User: My target is a MerR family transcriptional regulator from Streptomyces, possibly just one domain of it: MEQLAEAAGITVRTLRFYRERKLIPPPRREGRIAWYDDTHLARLRTIAALLERGHTLSGIAELAEAFDQGRDVGDLLGLGVPTEETPVRLTPEELADHFGDQATSENLAAALDLGYLGTDGGEIVHISRRLLDVSAALVREGVPLADVLSAGRRVREHAEALAALFTDLILTQPGRTTEDLARLRPLAKSVAEAELSLAMDRRLRESTNTQGGN

My starting design is a 68-residue minibinder: MSRSRYRRMLDKFAGVDDDELFDIVDRLADDGGESSRRAARLAMQLLIIAQQFKEYYRRRLAEEEDDQ

This is the structural model for those sequences.
Amino acid sequence: MEQLAEAAGITVRTLRFYRERKLIPPPRREGRIAWYDDTHLARLRTIAALLERGHTLSGIAELAEAFDQGRDVGDLLGLGVPTEETPVRLTPEELADHFGDQATSENLAAALDLGYLGTDGGEIVHISRRLLDVSAALVREGVPLADVLSAGRRVREHAEALAALFTDLILTQPGRTTEDLARLRPLAKSVAEAELSLAMDRRLRESTNTQGGN
Amino acid sequence: MSRSRYRRMLDKFAGVDDDELFDIVDRLADDGGESSRRAARLAMQLLIIAQQFKEYYRRRLAEEEDDQ
């Protein structure tokens, strides 16, 4: 705590007051030892910058609380329901390990706008481990991260259309409810996966034929 | 990552227009529309995340200077 307060240019009393107001996340604890990291220091500098612009501590707390109240993955996406995706908490180091020099402010903004990234109590959260892993794999294959994110937006549009189609198919049947929609979701996903697989097979055959075939 | 690469990344994040992002957040109280709330949320999230990257790269630069 003392080292963090010194690094942030505030008193320990002020830092403790911020902790009590929940303006910064709690430290990690390993036994009786409390660990503070770059996340804590970054939050303190953000608070300082907001105060310089005339925000009050109460106003900053209200903004942070309002954004944090929608923290589950469904709320980050605006879905309003729990998701089957597994979220991942990340540090800047972990993001840089995945994406290197492509973890730029522009790409972070695009990922936030797409809803892939968000924050929870100041921590960086990716909504889906498998989307994160696939994005990192594509970047390792040489696809620019900006292009991965742009493609992800386009895939999102198609996925929304498929979800609407399945929702309408099920809910127009007599006696069906949203509980049935949730129960039958795996079938919709299986159809979408199979049809994508078939479509990719057709494009692969076309590419092989135009490049001389076998 | 080399010290030169950490400096370049820190410089890129220092170029984030914090004033533009703060202006978006400031307009939150003057506009209650859904579009404005979304923009303010994204701006606040970007401010938080960008500051974390700045602190990460500042720390890495300081650690490498101490190795000299």

How does it sit on the target?

Advisor: The structures and the changes in binding discussed here all come from computation, not experiment. Binder helix 1 lies against the target's D101 to L108, and helix 2 sets acidic side chains beside the target's R53. Helix 3 runs along a largely hydrophobic surface that includes the target's F67, L108, L112 and I124, ending near its P92, R45 and D38. This design is the first incumbent, the one a candidate has to beat.

User: In helix 3, binder F53 rests against target P92, L95, A103 and L108. Is F53M worth synthesizing if my goal is tighter binding?

Advisor: Probably not; predicted binding looks unchanged. Methionine keeps target P92 and L95, trading A103 and L108 for A96. A flexible hydrophobic chain seems an adequate substitute for the ring. Ties leave the incumbent in place.

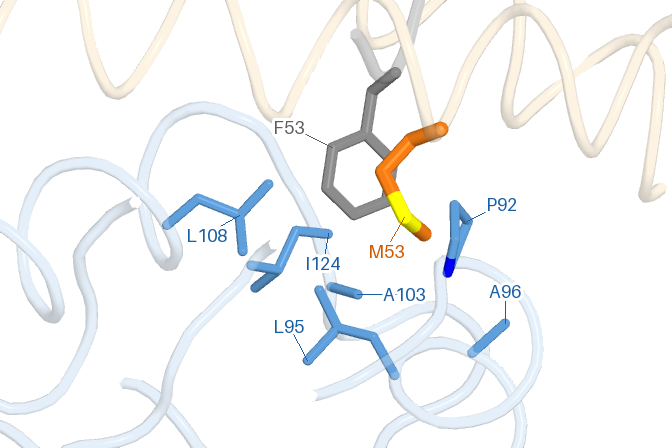
F53M near target P92, L95, A96 and L108, with the old side chain gray, the new one orange and target residues blue. Dashes in these pictures mark polar contacts in a single prediction; the text counts only contacts that most of the models share.

User: Binder F22, in helix 2, touches target A49, L50 and R53. I only have budget for candidates that improve binding. Does F22L qualify?

Advisor: It doesn't; predicted binding is flat. Leucine reaches the same residues, suggesting that this patch can do without an aromatic ring.

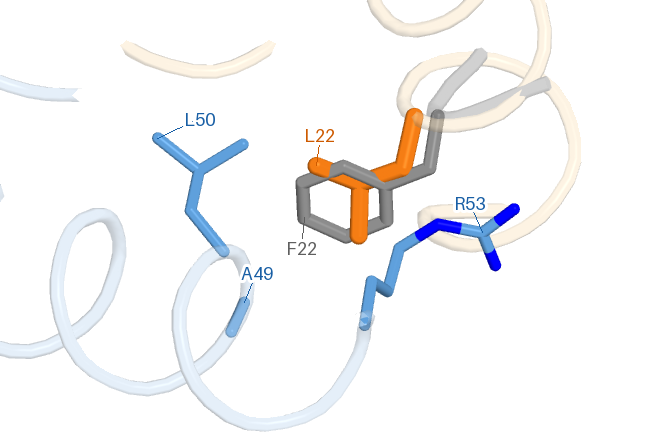
F22L beside target A49, L50 and R53.

User: Binder L28, also in helix 2, has no steady contact with the target. Pick the right word for L28I's binding: stronger or weaker?

Advisor: Neither; it is modelled as about equal. Isoleucine finds no lasting partner either, so there is probably little to gain from this swap.

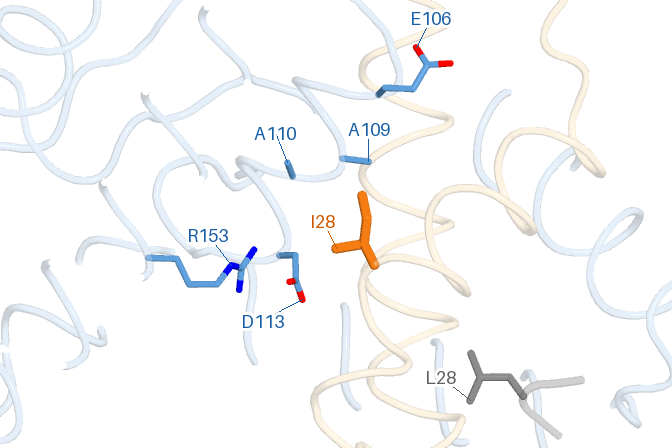
L28I, with the old binder laid onto the new pose, and target E106, A109 and D113.

User: Binder M44, in helix 3, lies against target L50 and F67. Would the design bind better or worse after M44W?

Advisor: Better, by prediction, so this candidate becomes the incumbent. Tryptophan keeps target F67, gives up L50, reaches L63, A64 and D68, and hydrogen-bonds to D68. Binder V25 and A40 also meet target F67. The broad indole ring probably covers this hydrophobic patch more fully than methionine can.

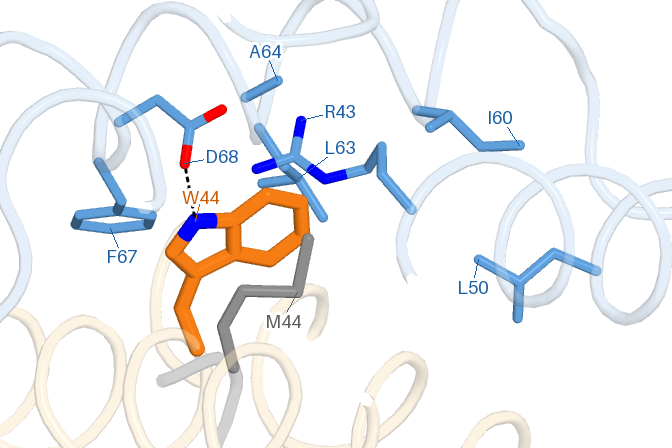
M44W among target L50, L63, A64, F67 and D68.

User: Binder I49, in helix 3, nestles among target L108, L112, T119 and I124. Claim: I49N is a better binder than the incumbent. Agree or disagree?

Advisor: Disagree; it is predicted to bind far worse, and the M44W design stays. The candidate cannot be placed reliably on the target, so there are no new contacts to describe. Burying a polar amide among these mostly nonpolar side chains likely costs both hydrophobic contact and hydrogen bonds to water.

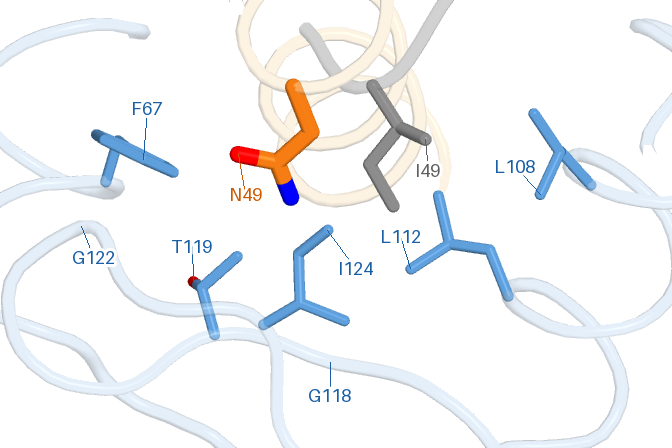
I49N with target L108, L112, T119 and I124.

User: Binder K12, in helix 1, only grazes target D101 and S105. Explain what K12N does to binding.

Advisor: It enhances predicted binding, making M44W+K12N the incumbent. Asparagine rests on target T104 and hydrogen-bonds to E106 and to both the side chain and backbone of S105. A short amide seems to fit this polar spot better than a long, mobile lysine. Elsewhere, binder W44 picks up target L50, while binder V25 loses target F67.

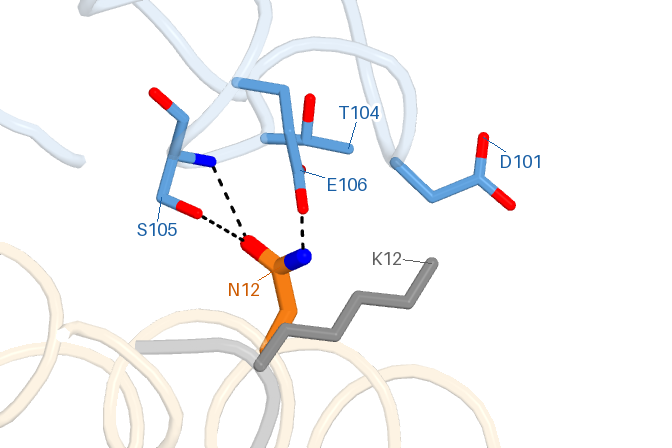
K12N beside target D101, T104, S105 and E106.

User: In helix 2, binder D26 forms a salt bridge with target R53 and a hydrogen bond with H55. Is D26E worth making for tighter binding?

Advisor: Probably not; computed binding is much the same. The longer glutamate loses those bonds and merely brushes target H55 and L63. Binder D19 gains a hydrogen bond to that histidine, which may compensate.

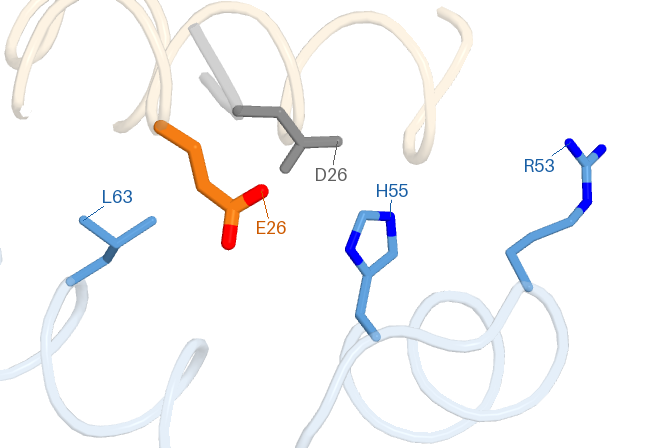
D26E near target R53, H55 and L63.

User: Binder L42, in helix 3, contacts target L112 and D113. Does L42K earn a place in a budget reserved for improvements?

Advisor: It doesn't; expected binding is level. Lysine leaves target L112 and forms a salt bridge with D113, but binder R38 loses its own bonds to that aspartate. One charge pair apparently just replaces another.

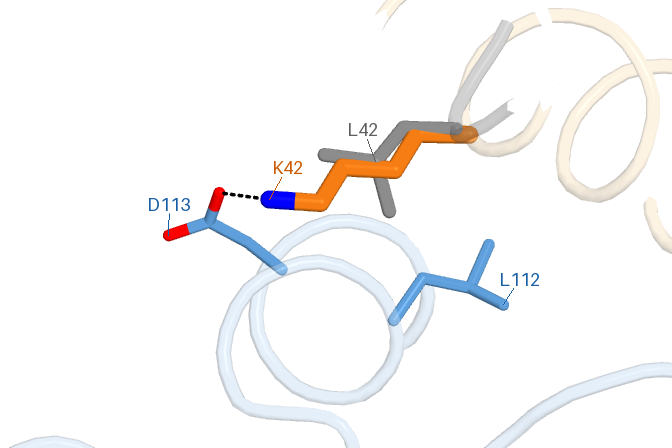
L42K beside target L112 and D113.

User: Binder Q45, in helix 3, sits against target L112 and T119. Stronger or weaker with Q45E?

Advisor: Neither; the prediction is about equal. Glutamate adds a salt bridge with target R71, contact with G118 and hydrogen bonds to T119. The cost of stripping water from a charged group may cancel those gains.

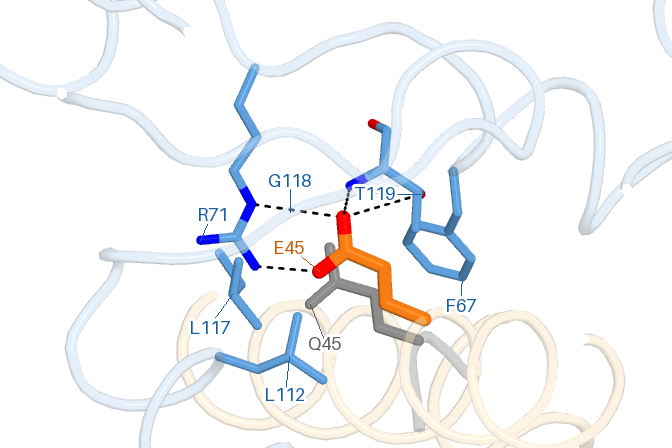
Q45E among target R71, L112, G118 and T119.

User: Binder D23, in helix 2, makes a salt bridge with target R53. Would binding be better or worse after D23S?

Advisor: Neither, it should be similar in the prediction. Serine hardly reaches the arginine. Binder D19 and D26 also pair with it in the incumbent, so this bridge may be redundant.

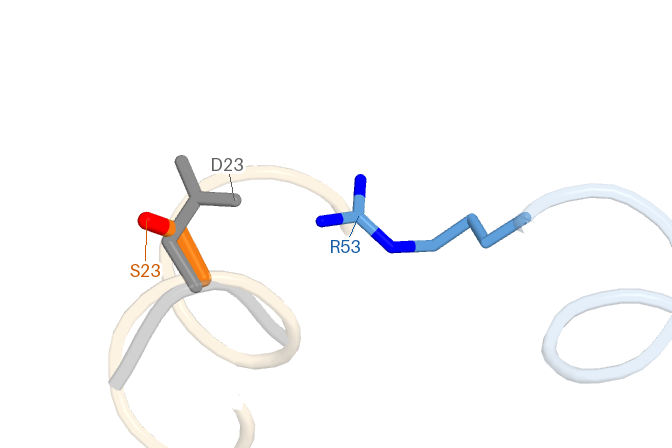
D23S beside target R53.

User: Binder E55, late in helix 3, touches target A42 and pairs with target R45. Claim: E55Q beats the incumbent. Agree or disagree?

Advisor: Disagree; predicted binding is about equal. Glutamine swaps the salt bridge for a hydrogen bond to the same arginine and shifts toward target D38 and L41. A neutral polar partner seems sufficient.

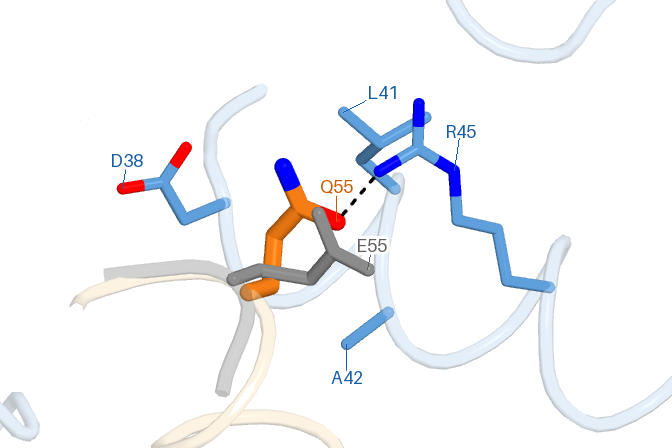
E55Q among target D38, L41, A42 and R45.

User: Next door, binder Y56 leans on target P92 and E93. Explain the effect of Y56F.

Advisor: It leaves computed binding unchanged. Phenylalanine keeps the same neighbors, which suggests that tyrosine's hydroxyl contributes little.

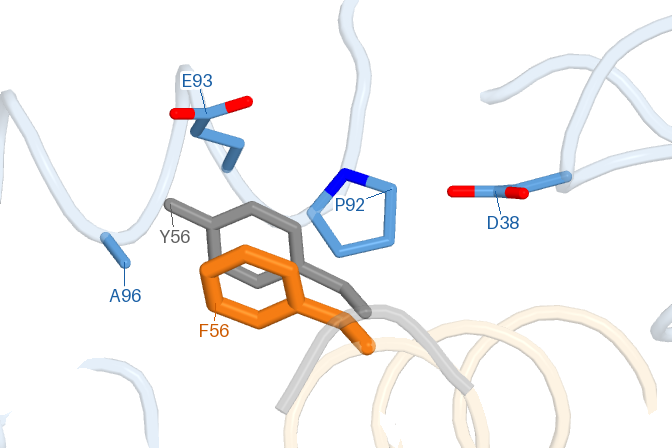
Y56F against target P92 and E93.

User: Binder I48, in helix 3, meets target T119 and G122. Should I synthesize I48F for tighter binding?

Advisor: Probably not; modelled affinity holds steady. The ring contacts target R43 and T46 instead, while binder Q52 loses target A42 and binder E55 loosens against target R45. The extra bulk seems to relocate contact without a net gain.

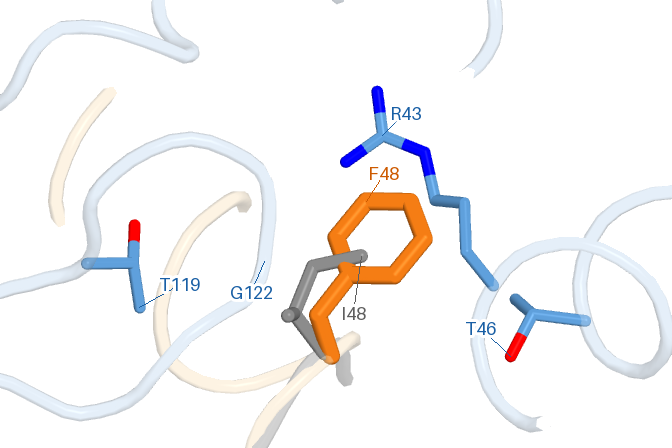
I48F with target R43, T46, T119 and G122.

User: Binder V25, in helix 2, touches target L63. Does V25Q qualify for my budget?

Advisor: It doesn't; binding is predicted to stay flat. Glutamine still touches that leucine, perhaps using its nonpolar stem while the amide stays near water.

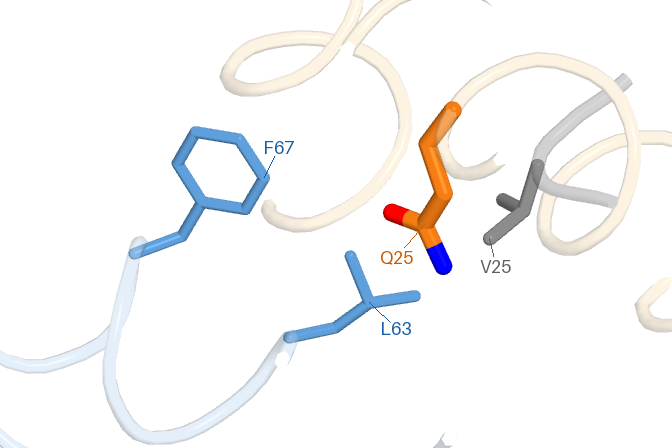
V25Q near target L63 and F67.

User: Binder R59, toward the end of helix 3, forms a salt bridge with target D38. Which word fits R59A, stronger or weaker?

Advisor: Neither; expected binding is about equal. Alanine has no lasting contact with the target. The bridge may be worth little at the rim of the interface, though contacts gained by binder D19 and F22 could mask a loss.

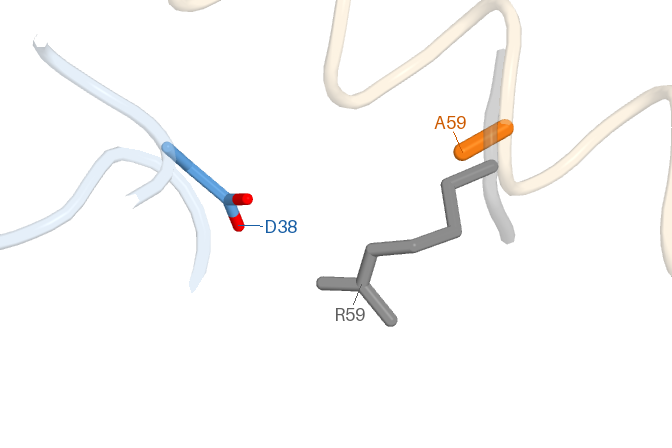
R59A near target D38.

User: Binder R8, in helix 1, just skims target D101. Better or worse after R8K?

Advisor: Neither, the prediction is similar. Lysine keeps the charge but makes no steady contact, and the arginine probably had little to lose.

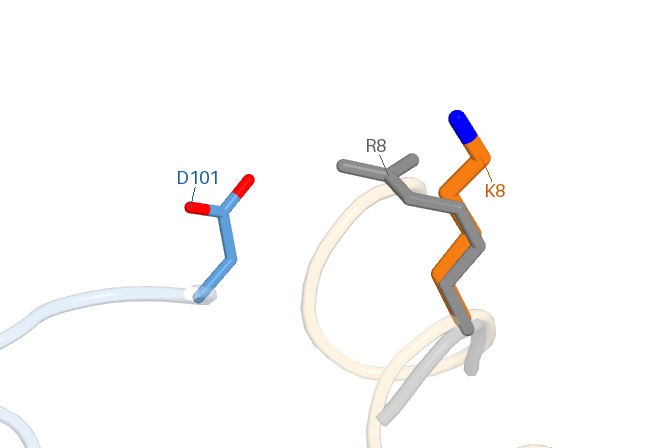
R8K near target D101.

User: Back to binder L42, which contacts target L112 and D113. Claim: L42I binds better than the incumbent. Agree or disagree?

Advisor: Disagree; it is computed to be about equal. Isoleucine keeps target L112 and drops D113. With lysine also tying, this position seems to tolerate quite different side chains.

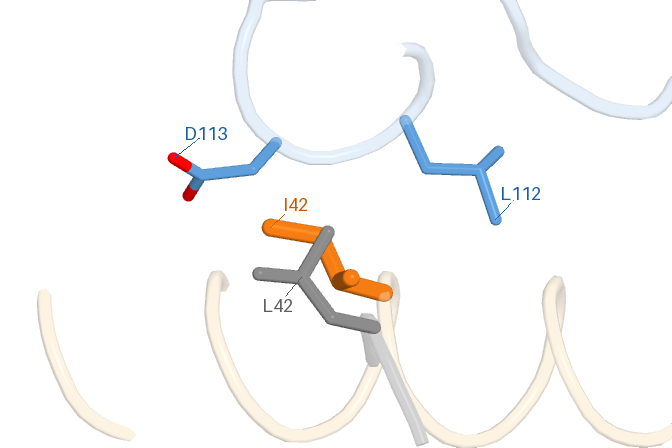
L42I beside target L112 and D113.

User: So which design comes out best?

Advisor: M44W+K12N, which is predicted to bind far better than the start, with a confidently modelled interface. Its sequence is: MSRSRYRRMLDNFAGVDDDELFDIVDRLADDGGESSRRAARLAWQLLIIAQQFKEYYRRRLAEEEDDQ

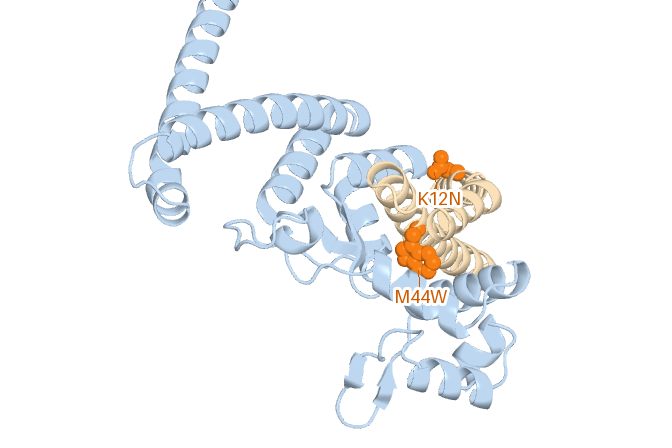
The whole final complex, with the target pale blue, the binder pale orange and the mutated side chains as orange spheres.

User: What does this target want from a binder?

Advisor: The predictions favor a hydrophobic core along helix 3, with a well-fitted polar contact on helix 1. Binder position 49 appears to need a nonpolar side chain such as isoleucine against target L112, T119 and I124. Position 44 favors tryptophan, spread over target L50, L63, A64 and F67; its hydrogen bond to D68 is absent from the final model, so hydrophobic coverage is the likelier benefit. Position 12 favors asparagine, hydrogen-bonding to target S105 and E106.

Binder positions 22, 53 and 56 supply further nonpolar contact and each accept a similar hydrophobic residue. The salt bridges from binder 23, 26, 55 and 59 can be given up individually at no clear predicted cost, although removing them together is untested.

The predictions argue most strongly against a polar residue like asparagine at binder 49. They also caution against chasing new salt bridges, as at binder 42 and 45, or extra bulk at 48, since those changes bring new contacts without tighter computed binding.